Designing a minibinder against a Dyella oxidoreductase

A phenylalanine marks our site, on a strand of a molybdopterin-dependent oxidoreductase from Dyella. We start with a 67-residue minibinder, and every effect on binding is judged from computed structures of the complex, with nothing measured.

Here is the target, possibly one domain of the enzyme: MSASMLADMPHVDVTAAAHDESPSTWRGVSLVDVLLRAGVALDKPLRGRDLALFVRVTASDRYQVVFALSDLDPTLGHSQVLLVDQRNGKPLDKDGPYRLLVPGDKRPARWVRNVAFIDVVDGAAPASP

And here is the starting binder: MRAEDYEVLSIIRLSEDDDPVYVVRYRDRRTGREHVRILPARGIREVARRLGLPIDLAILRHIAIHQ

Computed backbone of the complex, before any changes:
Amino acid sequence: MSASMLADMPHVDVTAAAHDESPSTWRGVSLVDVLLRAGVALDKPLRGRDLALFVRVTASDRYQVVFALSDLDPTLGHSQVLLVDQRNGKPLDKDGPYRLLVPGDKRPARWVRNVAFIDVVDGAAPASP
Amino acid sequence: MRAEDYEVLSIIRLSEDDDPVYVVRYRDRRTGREHVRILPARGIREVARRLGLPIDLAILRHIAIHQ
Repeated sequence: MSASMLADMPHVDVTAAAHDESPSTWRGVSLVDVLLRAGVALDKPLRGRDLALFVRVTASDRYQVVFALSDLDPTLGHSQVLLVDQRNGKPLDKDGPYRLLVPGDKRPARWVRNVAFIDVVDGAAPASP
Repeated sequence: MRAEDYEVLSIIRLSEDDDPVYVVRYRDRRTGREHVRILPARGIREVARRLGLPIDLAILRHIAIHQ
């Protein structure tokens, strides 16, 4: 087994720029594919209670962003979110080993650097007494 | 008390070339809700080193810090 589960997944190249920088070519895997590999139920359109699930990505410095799971569902929001490990053919250095890319965003605030772990959280409010 | 609020349901190892990743399924005992964490093995090793307890409890305590 590969130490990186990403090695067995389809890789995507995306040309995009962070902030004012010249565009770079980033290489990585789709966050949807990572979630599918982890057994999260994105293999079918989300229904019912699953629409209240969200994904929280945490960086090693505790920076956090969230995506509604429905924003990632290909039949709903269909947002492209990548977990990348290469920039211009080279492994990430200070931003790595993994970074999030959200090419459709107008600002790179959700391009989380140094991804430490990913949670899928049931966001439904608990029943109150 | 925080680790006791969570119950680890399973830990699955996805790959192990040189930096394996684990999928941890856990339940919040207070709400009954299940969550999933995708965690590189180095995170689990760090927690296990500090606590010295069964890996499930160390993971629950680590996860509870984030709630």

That phenylalanine is the target's Phe117. In the starting model, the binder's third strand runs alongside the strand that carries it, making backbone hydrogen bonds to the target's Ile118 and Val120. Nearby lie the target's N-terminal residues and a helix containing Ala38. Each candidate is made from the best design so far and compared with it.

Candidate 1. We replace binder Ile12 with Phe and Leu14 with Phe, and predicted affinity increases. Position 12, on the first strand, has no lasting target contact either way. In the following loop, Leu14 lies against the target's Met5 and Arg37, whereas Phe14 meets Met5 and Ala38. Binder His62 also reaches Phe117. The ring may cover that largely nonpolar patch better, though neither replacement is tested alone. We carry both forward.

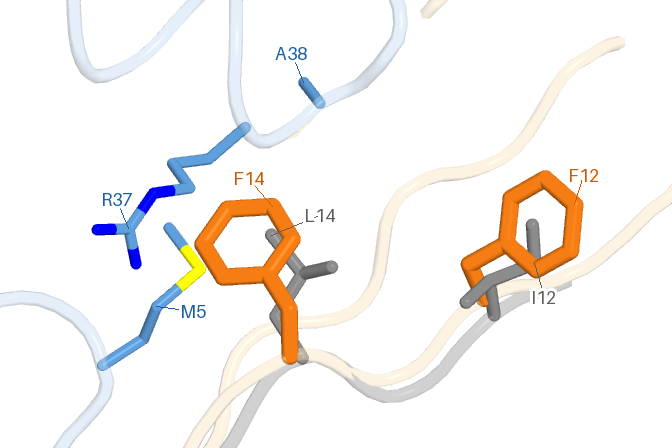
Leu14 to Phe, made with Ile12 to Phe, near target Met5, Arg37 and Ala38, with the old side chain gray, the new one orange and target residues blue. Dashes in these pictures mark polar contacts in a single prediction; a bond that most other predictions lack is treated as absent in the text.

Candidate 2. Binder Phe14 to Pro and Asp19 to Thr, both in that loop, bring a large predicted loss. Proline touches the target's Arg37 but gives up Met5 and Ala38, while position 19 has no stable contact before or after. The binder shifts, and its Leu51 takes over Phe117 from His62 and His66. Losing the ring is a plausible cause.

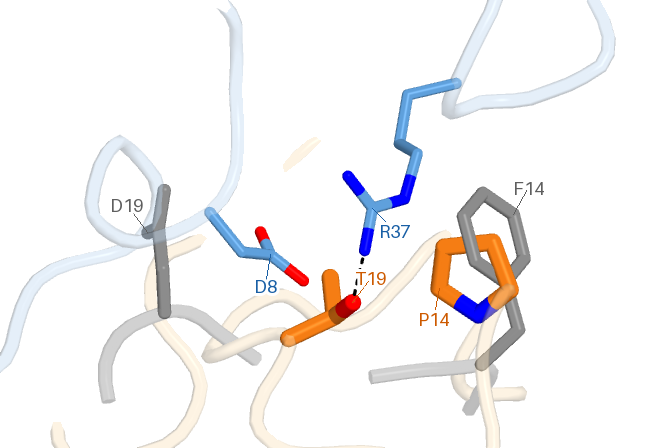
Phe14 to Pro and Asp19 to Thr, with target Asp8 and Arg37.

Candidate 3. With binder Glu16 to Leu, predicted affinity falls sharply. The complex can no longer be modelled with confidence. This loop glutamate has no persistent target contact, so the contacts offer no explanation.

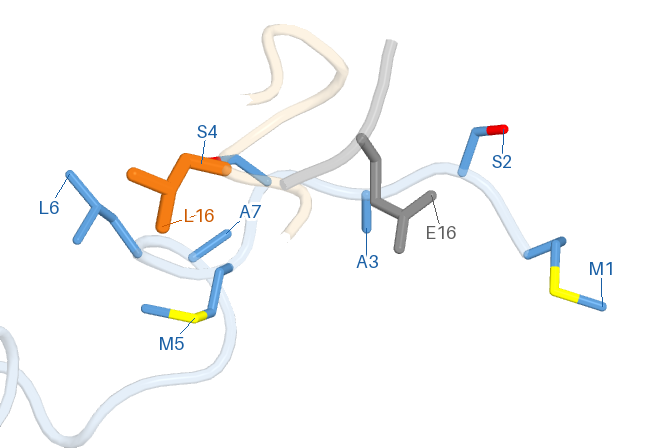
Glu16 to Leu, beside target residues Met1 through Ala7.

Candidate 4. Binder Ile38 to Pro, on the third strand, gives a large predicted loss. Isoleucine rests against the target's Ala38 and Ile118 and shares a backbone hydrogen bond with Ile118. Proline has no amide hydrogen and fits poorly in a strand, which probably explains why no reliable binding arrangement emerges.

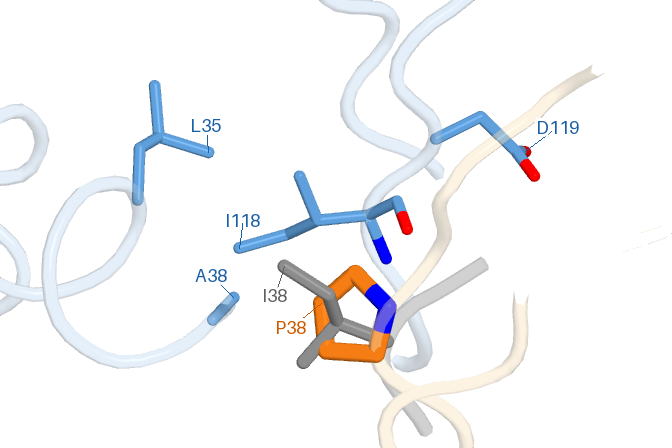
Ile38 to Pro, with target Leu35, Ala38, Ile118 and Asp119.

Candidate 5. Combining binder Glu16 to Pro with Arg25 to Glu lowers predicted affinity steeply. Arg25, on the second strand, only grazes the target's Gly39 in this comparison, and Glu16 holds no contact. The binder's placement becomes uncertain. A stiffer loop or the reversed charge could be responsible.

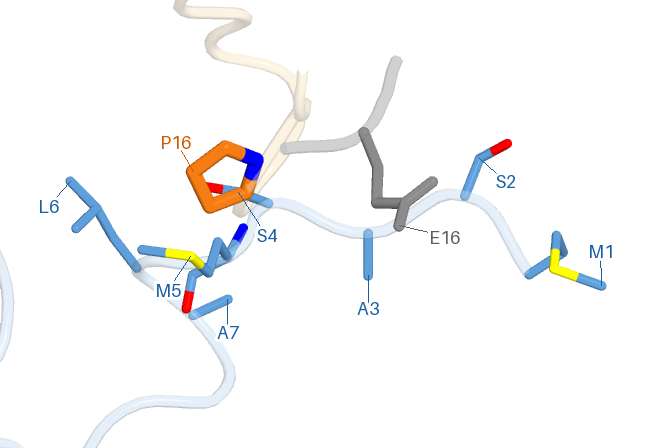
Glu16 to Pro, near target residues Met1 through Ala7.

Candidate 6. For binder Val36 to Asn, the predicted loss is large. Valine, on the third strand, lies against the target's Val120 and pairs with its backbone. Asparagine is polar and less inclined to form strands, so it may upset both interactions, and the model finds no convincing fit.

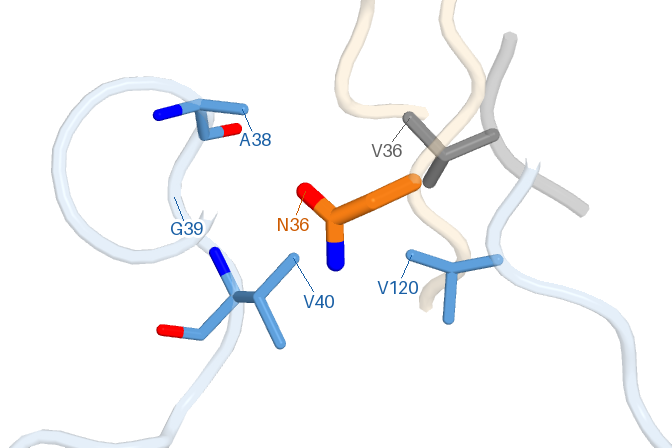
Val36 to Asn, with target Ala38, Gly39, Val40 and Val120.

Candidate 7. Next door, binder Arg37 to His cuts predicted affinity severely. The arginine lies against the target's Phe117 and forms a salt bridge with Asp119, despite the like charge of target Arg56 nearby. Histidine, shorter and mostly neutral, probably cannot keep that bridge. Its complex is too uncertain to inspect.

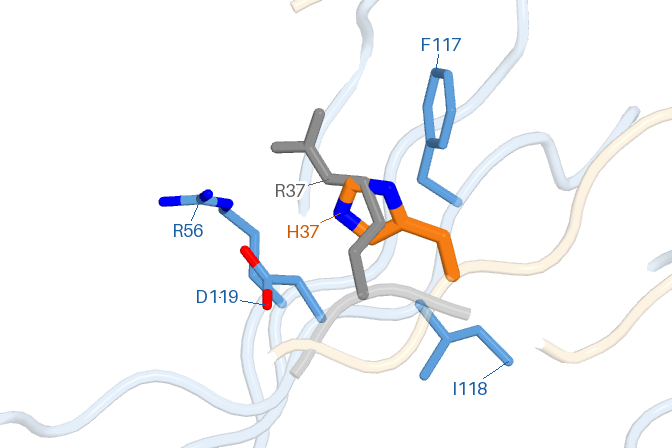
Arg37 to His, with target Arg56, Phe117, Ile118 and Asp119.

Candidate 8. Binder Phe14 to Tyr and Ile38 to Asn together produce a large predicted loss. Both original residues touch the target's Ala38, with Phe14 also on Met5 and Ile38 on Ile118. Each replacement adds a polar group to this nonpolar patch, and either might explain why the binder finds no dependable position.

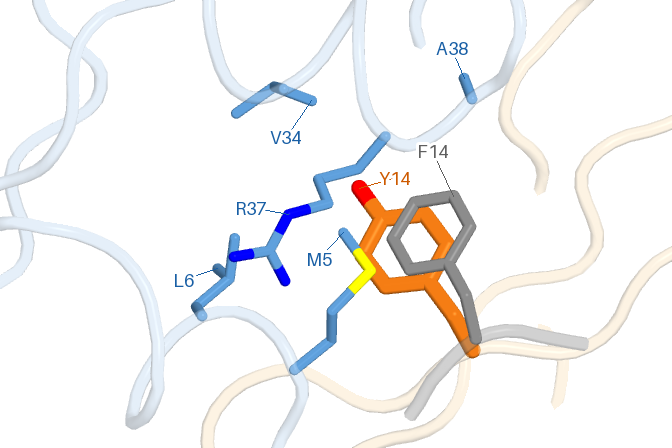
Phe14 to Tyr, with target Met5, Leu6, Val34, Arg37 and Ala38.

Candidate 9. We pair binder Asp19 to Ala with Arg25 to Glu, and predicted affinity drops a long way. Ala19 gains contact and a backbone hydrogen bond with the target's Ser2, while Glu25 loses arginine's light touch on Gly39. An acid may be unwelcome by the backbone carbonyls at that helix end, but we cannot separate the replacements.

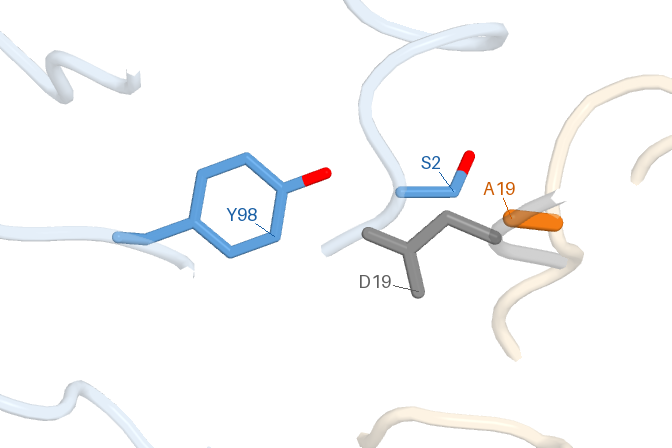
Asp19 to Ala, with target Ser2 and Tyr98.

Candidate 10. Binder Glu34 to Arg, on the third strand, yields a predicted gain. Both side chains merely brush the target's Asp122, so no new contact accounts for it. A positive charge may simply suit this acidic neighborhood better than a negative one. Arg34 joins the best design so far.

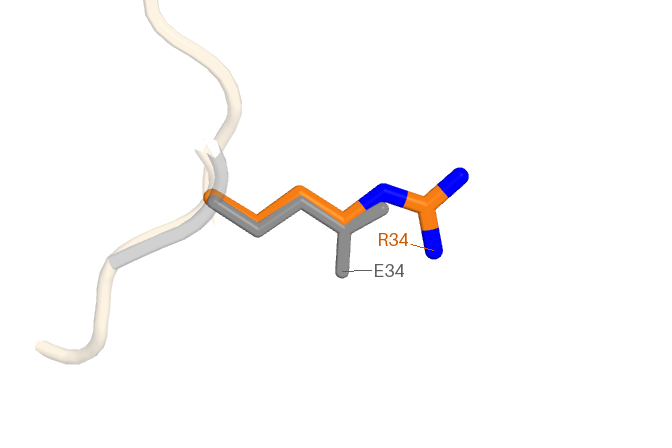
Glu34 to Arg, with no target residue close enough to be drawn.

Candidate 11. Back in the loop, binder Ser15 to Tyr causes a large predicted loss. Serine skims the target's Ser4 and Met5, and tyrosine adds only a faint touch on Ala3. Farther away, binder His62 and His66 leave Phe117 and binder Val47 arrives there. The bulky ring may be changing how the whole binder sits.

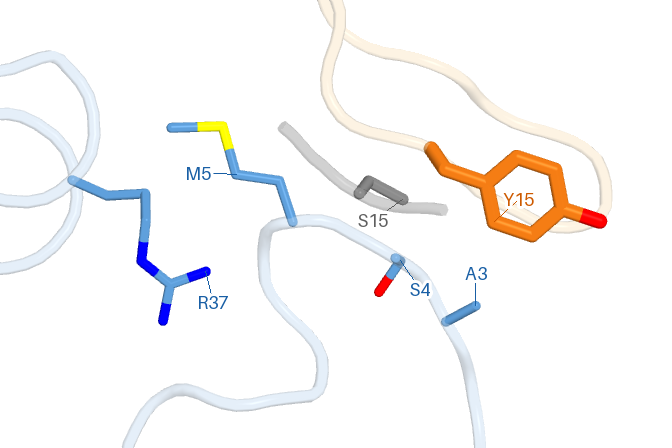
Ser15 to Tyr, with target Ala3, Ser4, Met5 and Arg37.

Candidate 12. Predicted affinity decreases greatly with binder Asp19 to Glu. Yet glutamate hydrogen-bonds to the target's Ser2 and lies against Met5, where aspartate has no regular partner. The contacts do not explain the result, so a new hydrogen bond alone is poor evidence of improvement.

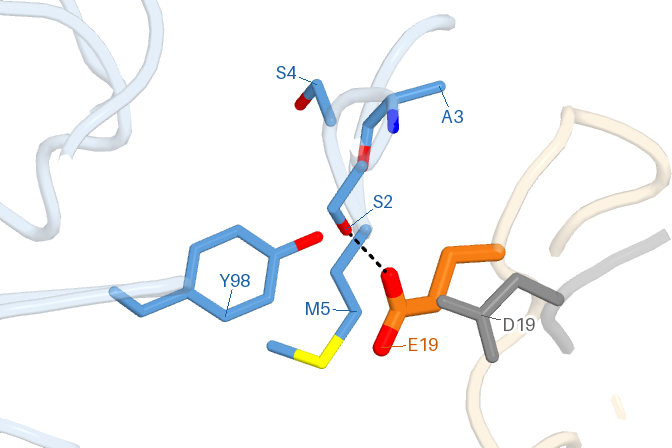
Asp19 to Glu, with target Ser2, Ala3, Ser4, Met5 and Tyr98.

Candidate 13. Binder Arg25 to Leu, made on its own, gives a large predicted loss. In the best design so far, this arginine hydrogen-bonds to the backbone of target Gly39. With leucine, the model cannot settle on a complex. Like the glutamate we tried, leucine cannot donate that bond, which suggests the arginine's tip matters.

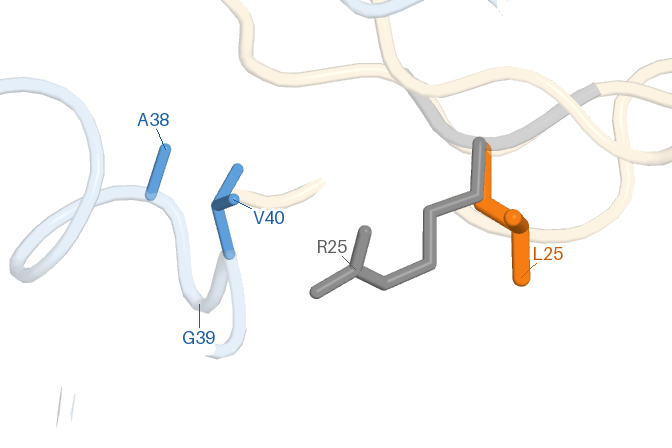
Arg25 to Leu, with target Ala38, Gly39 and Val40.

Candidate 14. Binder Val36 to Met raises predicted affinity. Methionine keeps the backbone pairing with the target's Val120 and nestles against Ala38, Val40 and Val120. Binder Asp19 and Val21 also pick up contacts at the target's N-terminus, while Phe14 leaves Ala38. Recalling the asparagine result, we can infer that this spot favors a nonpolar side chain and has room for a longer one. We keep Met36.

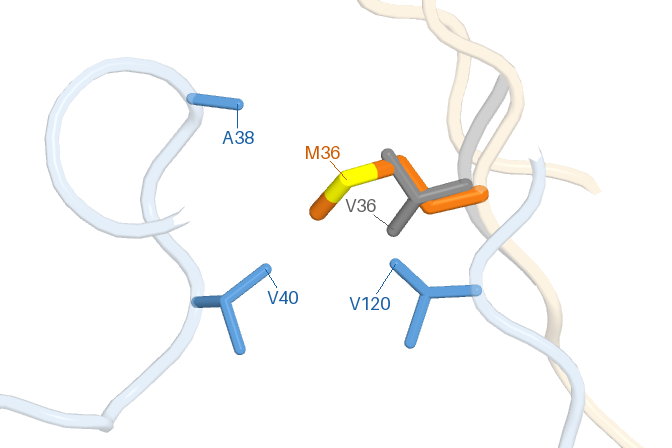
Val36 to Met, with target Ala38, Val40 and Val120.

Candidate 15. At opposite ends of the third strand, binder Arg33 to His and Pro40 to Gln give a predicted loss. His33 stays against the target's Asp122 and Ala124 but lacks arginine's hydrogen bond to the Ala125 backbone. Gln40 hydrogen-bonds to target Tyr98, where proline only grazes Met1 and Ala116. Contacts with the target's Met1, Ser2 and Ser4 also fall away, and the losses may outweigh the additions.

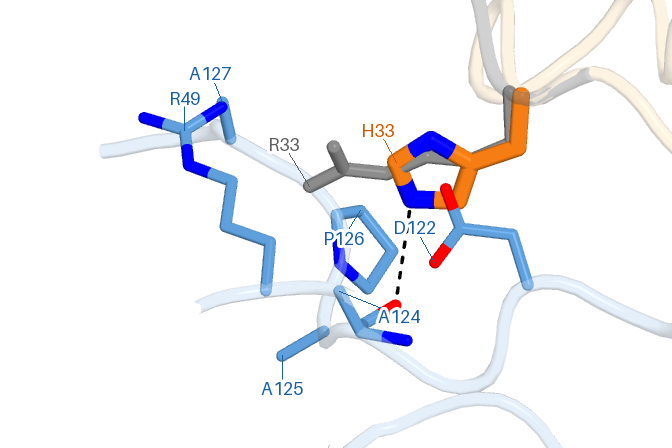
Arg33 to His, with target Arg49, Asp122, Ala124 and Ala125.

Candidate 16. Binder Tyr26 to Phe removes a hydroxyl on the second strand, and predicted affinity decreases. A marginal contact with the target's Asp119 disappears. Binder Arg25 moves its hydrogen bond from Gly39 to Ala38, and binder Val21 leaves Met1 and Ser2. The hydroxyl may help align the binder.

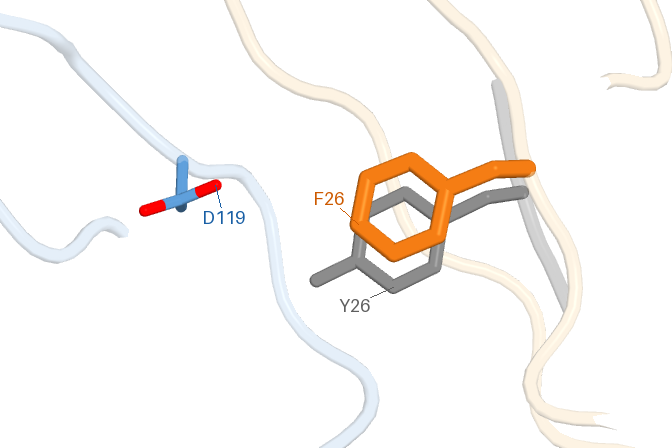
Tyr26 to Phe, with target Asp119.

Candidate 17. A large predicted loss follows binder His35 to Phe with Arg37 to Val, both on the third strand. His35 lies against the target's Val121 and Asp122 and hydrogen-bonds to the Asp122 backbone, while binder Arg37 bridges to Asp119. Neither nonpolar replacement can make those polar interactions, a likely reason that no trustworthy complex appears.

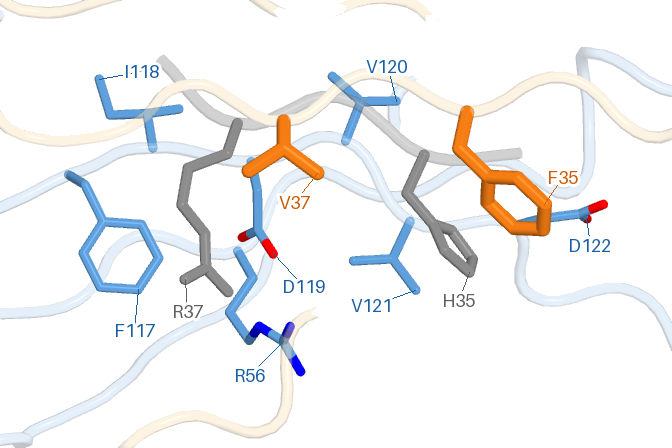
His35 to Phe and Arg37 to Val, with target Arg56 and Phe117 through Asp122.

Candidate 18. Binder Gly52 to Arg leaves predicted affinity essentially unchanged. Neither residue at this loop position stays in touch with the target, so the added charge has no evident partner. We retain glycine.

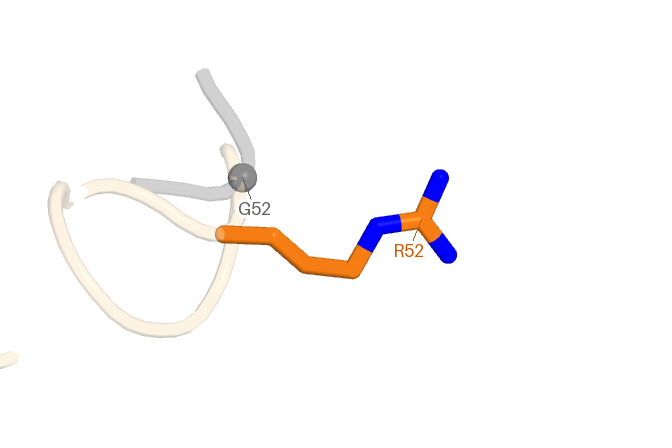
Gly52 to Arg, with no target residue near enough to appear.

Candidate 19. With binder Ser15 to Pro and Arg33 to Trp, predicted affinity falls steeply. Pro15 lies against the target's Met5 but loses the hydrogen bond that serine now makes to Ser4. Trp33 only skims Asp122 and Gly123, giving up the bond to Ala125. Binder Arg25 also loses its bond to Gly39, and His62 and His66 again leave Phe117. Either replacement could be unseating the binder.

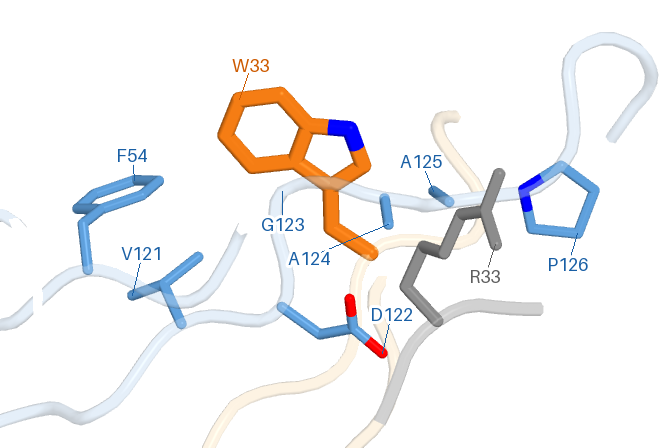
Arg33 to Trp, with target Phe54 and Val121 through Pro126.

The best design overall is candidate 14, which carries Ile12 to Phe, Leu14 to Phe, Glu34 to Arg and Val36 to Met. It shows a large predicted gain over the start, and its interface is modelled with confidence.

Its sequence is: MRAEDYEVLSIFRFSEDDDPVYVVRYRDRRTGRRHMRILPARGIREVARRLGLPIDLAILRHIAIHQ

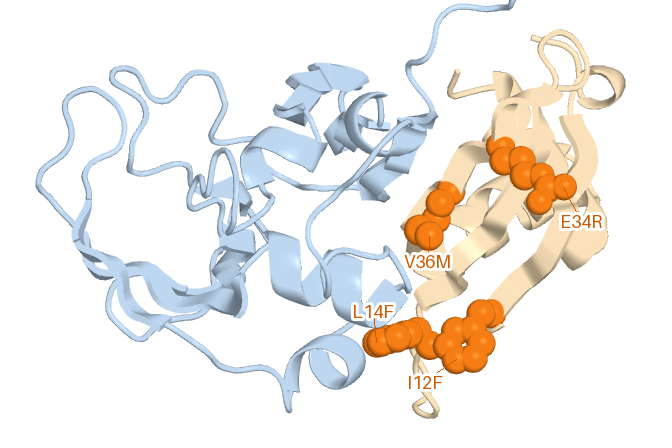
The final complex, with the target pale blue, the binder pale orange and the side chains that differ from the start as orange spheres.

So what does this target want? The predictions favor a binder strand paired with the target's Ile118 and Val120, carrying nonpolar side chains at binder positions 36 and 38. Met36 reaches the target's Ala38 and Val40, and Ile38 covers Ala38 and Ile118. Binder Phe14 adds a ring against target Met5, though its benefit is seen only together with Phe12.

Around that core, the predictions favor polar side chains with specific partners: binder Arg37 for the target's Asp119, and binder Arg25, His35 and Arg33 for the backbone at Gly39, Asp122 and Ala125. The evidence for His35 and Arg33 comes only from paired replacements. Near the target's Asp122, arginine is preferred to glutamate at binder position 34. Target Phe117 is covered by binder Arg37, His62 and His66.

The predictions argue against proline or asparagine in the strand's nonpolar positions, a bulky ring at binder position 15, and removing the hydroxyl of binder Tyr26. They also favor leaving binder Glu16 and Asp19 alone, since residues with little visible contact can still be costly to replace.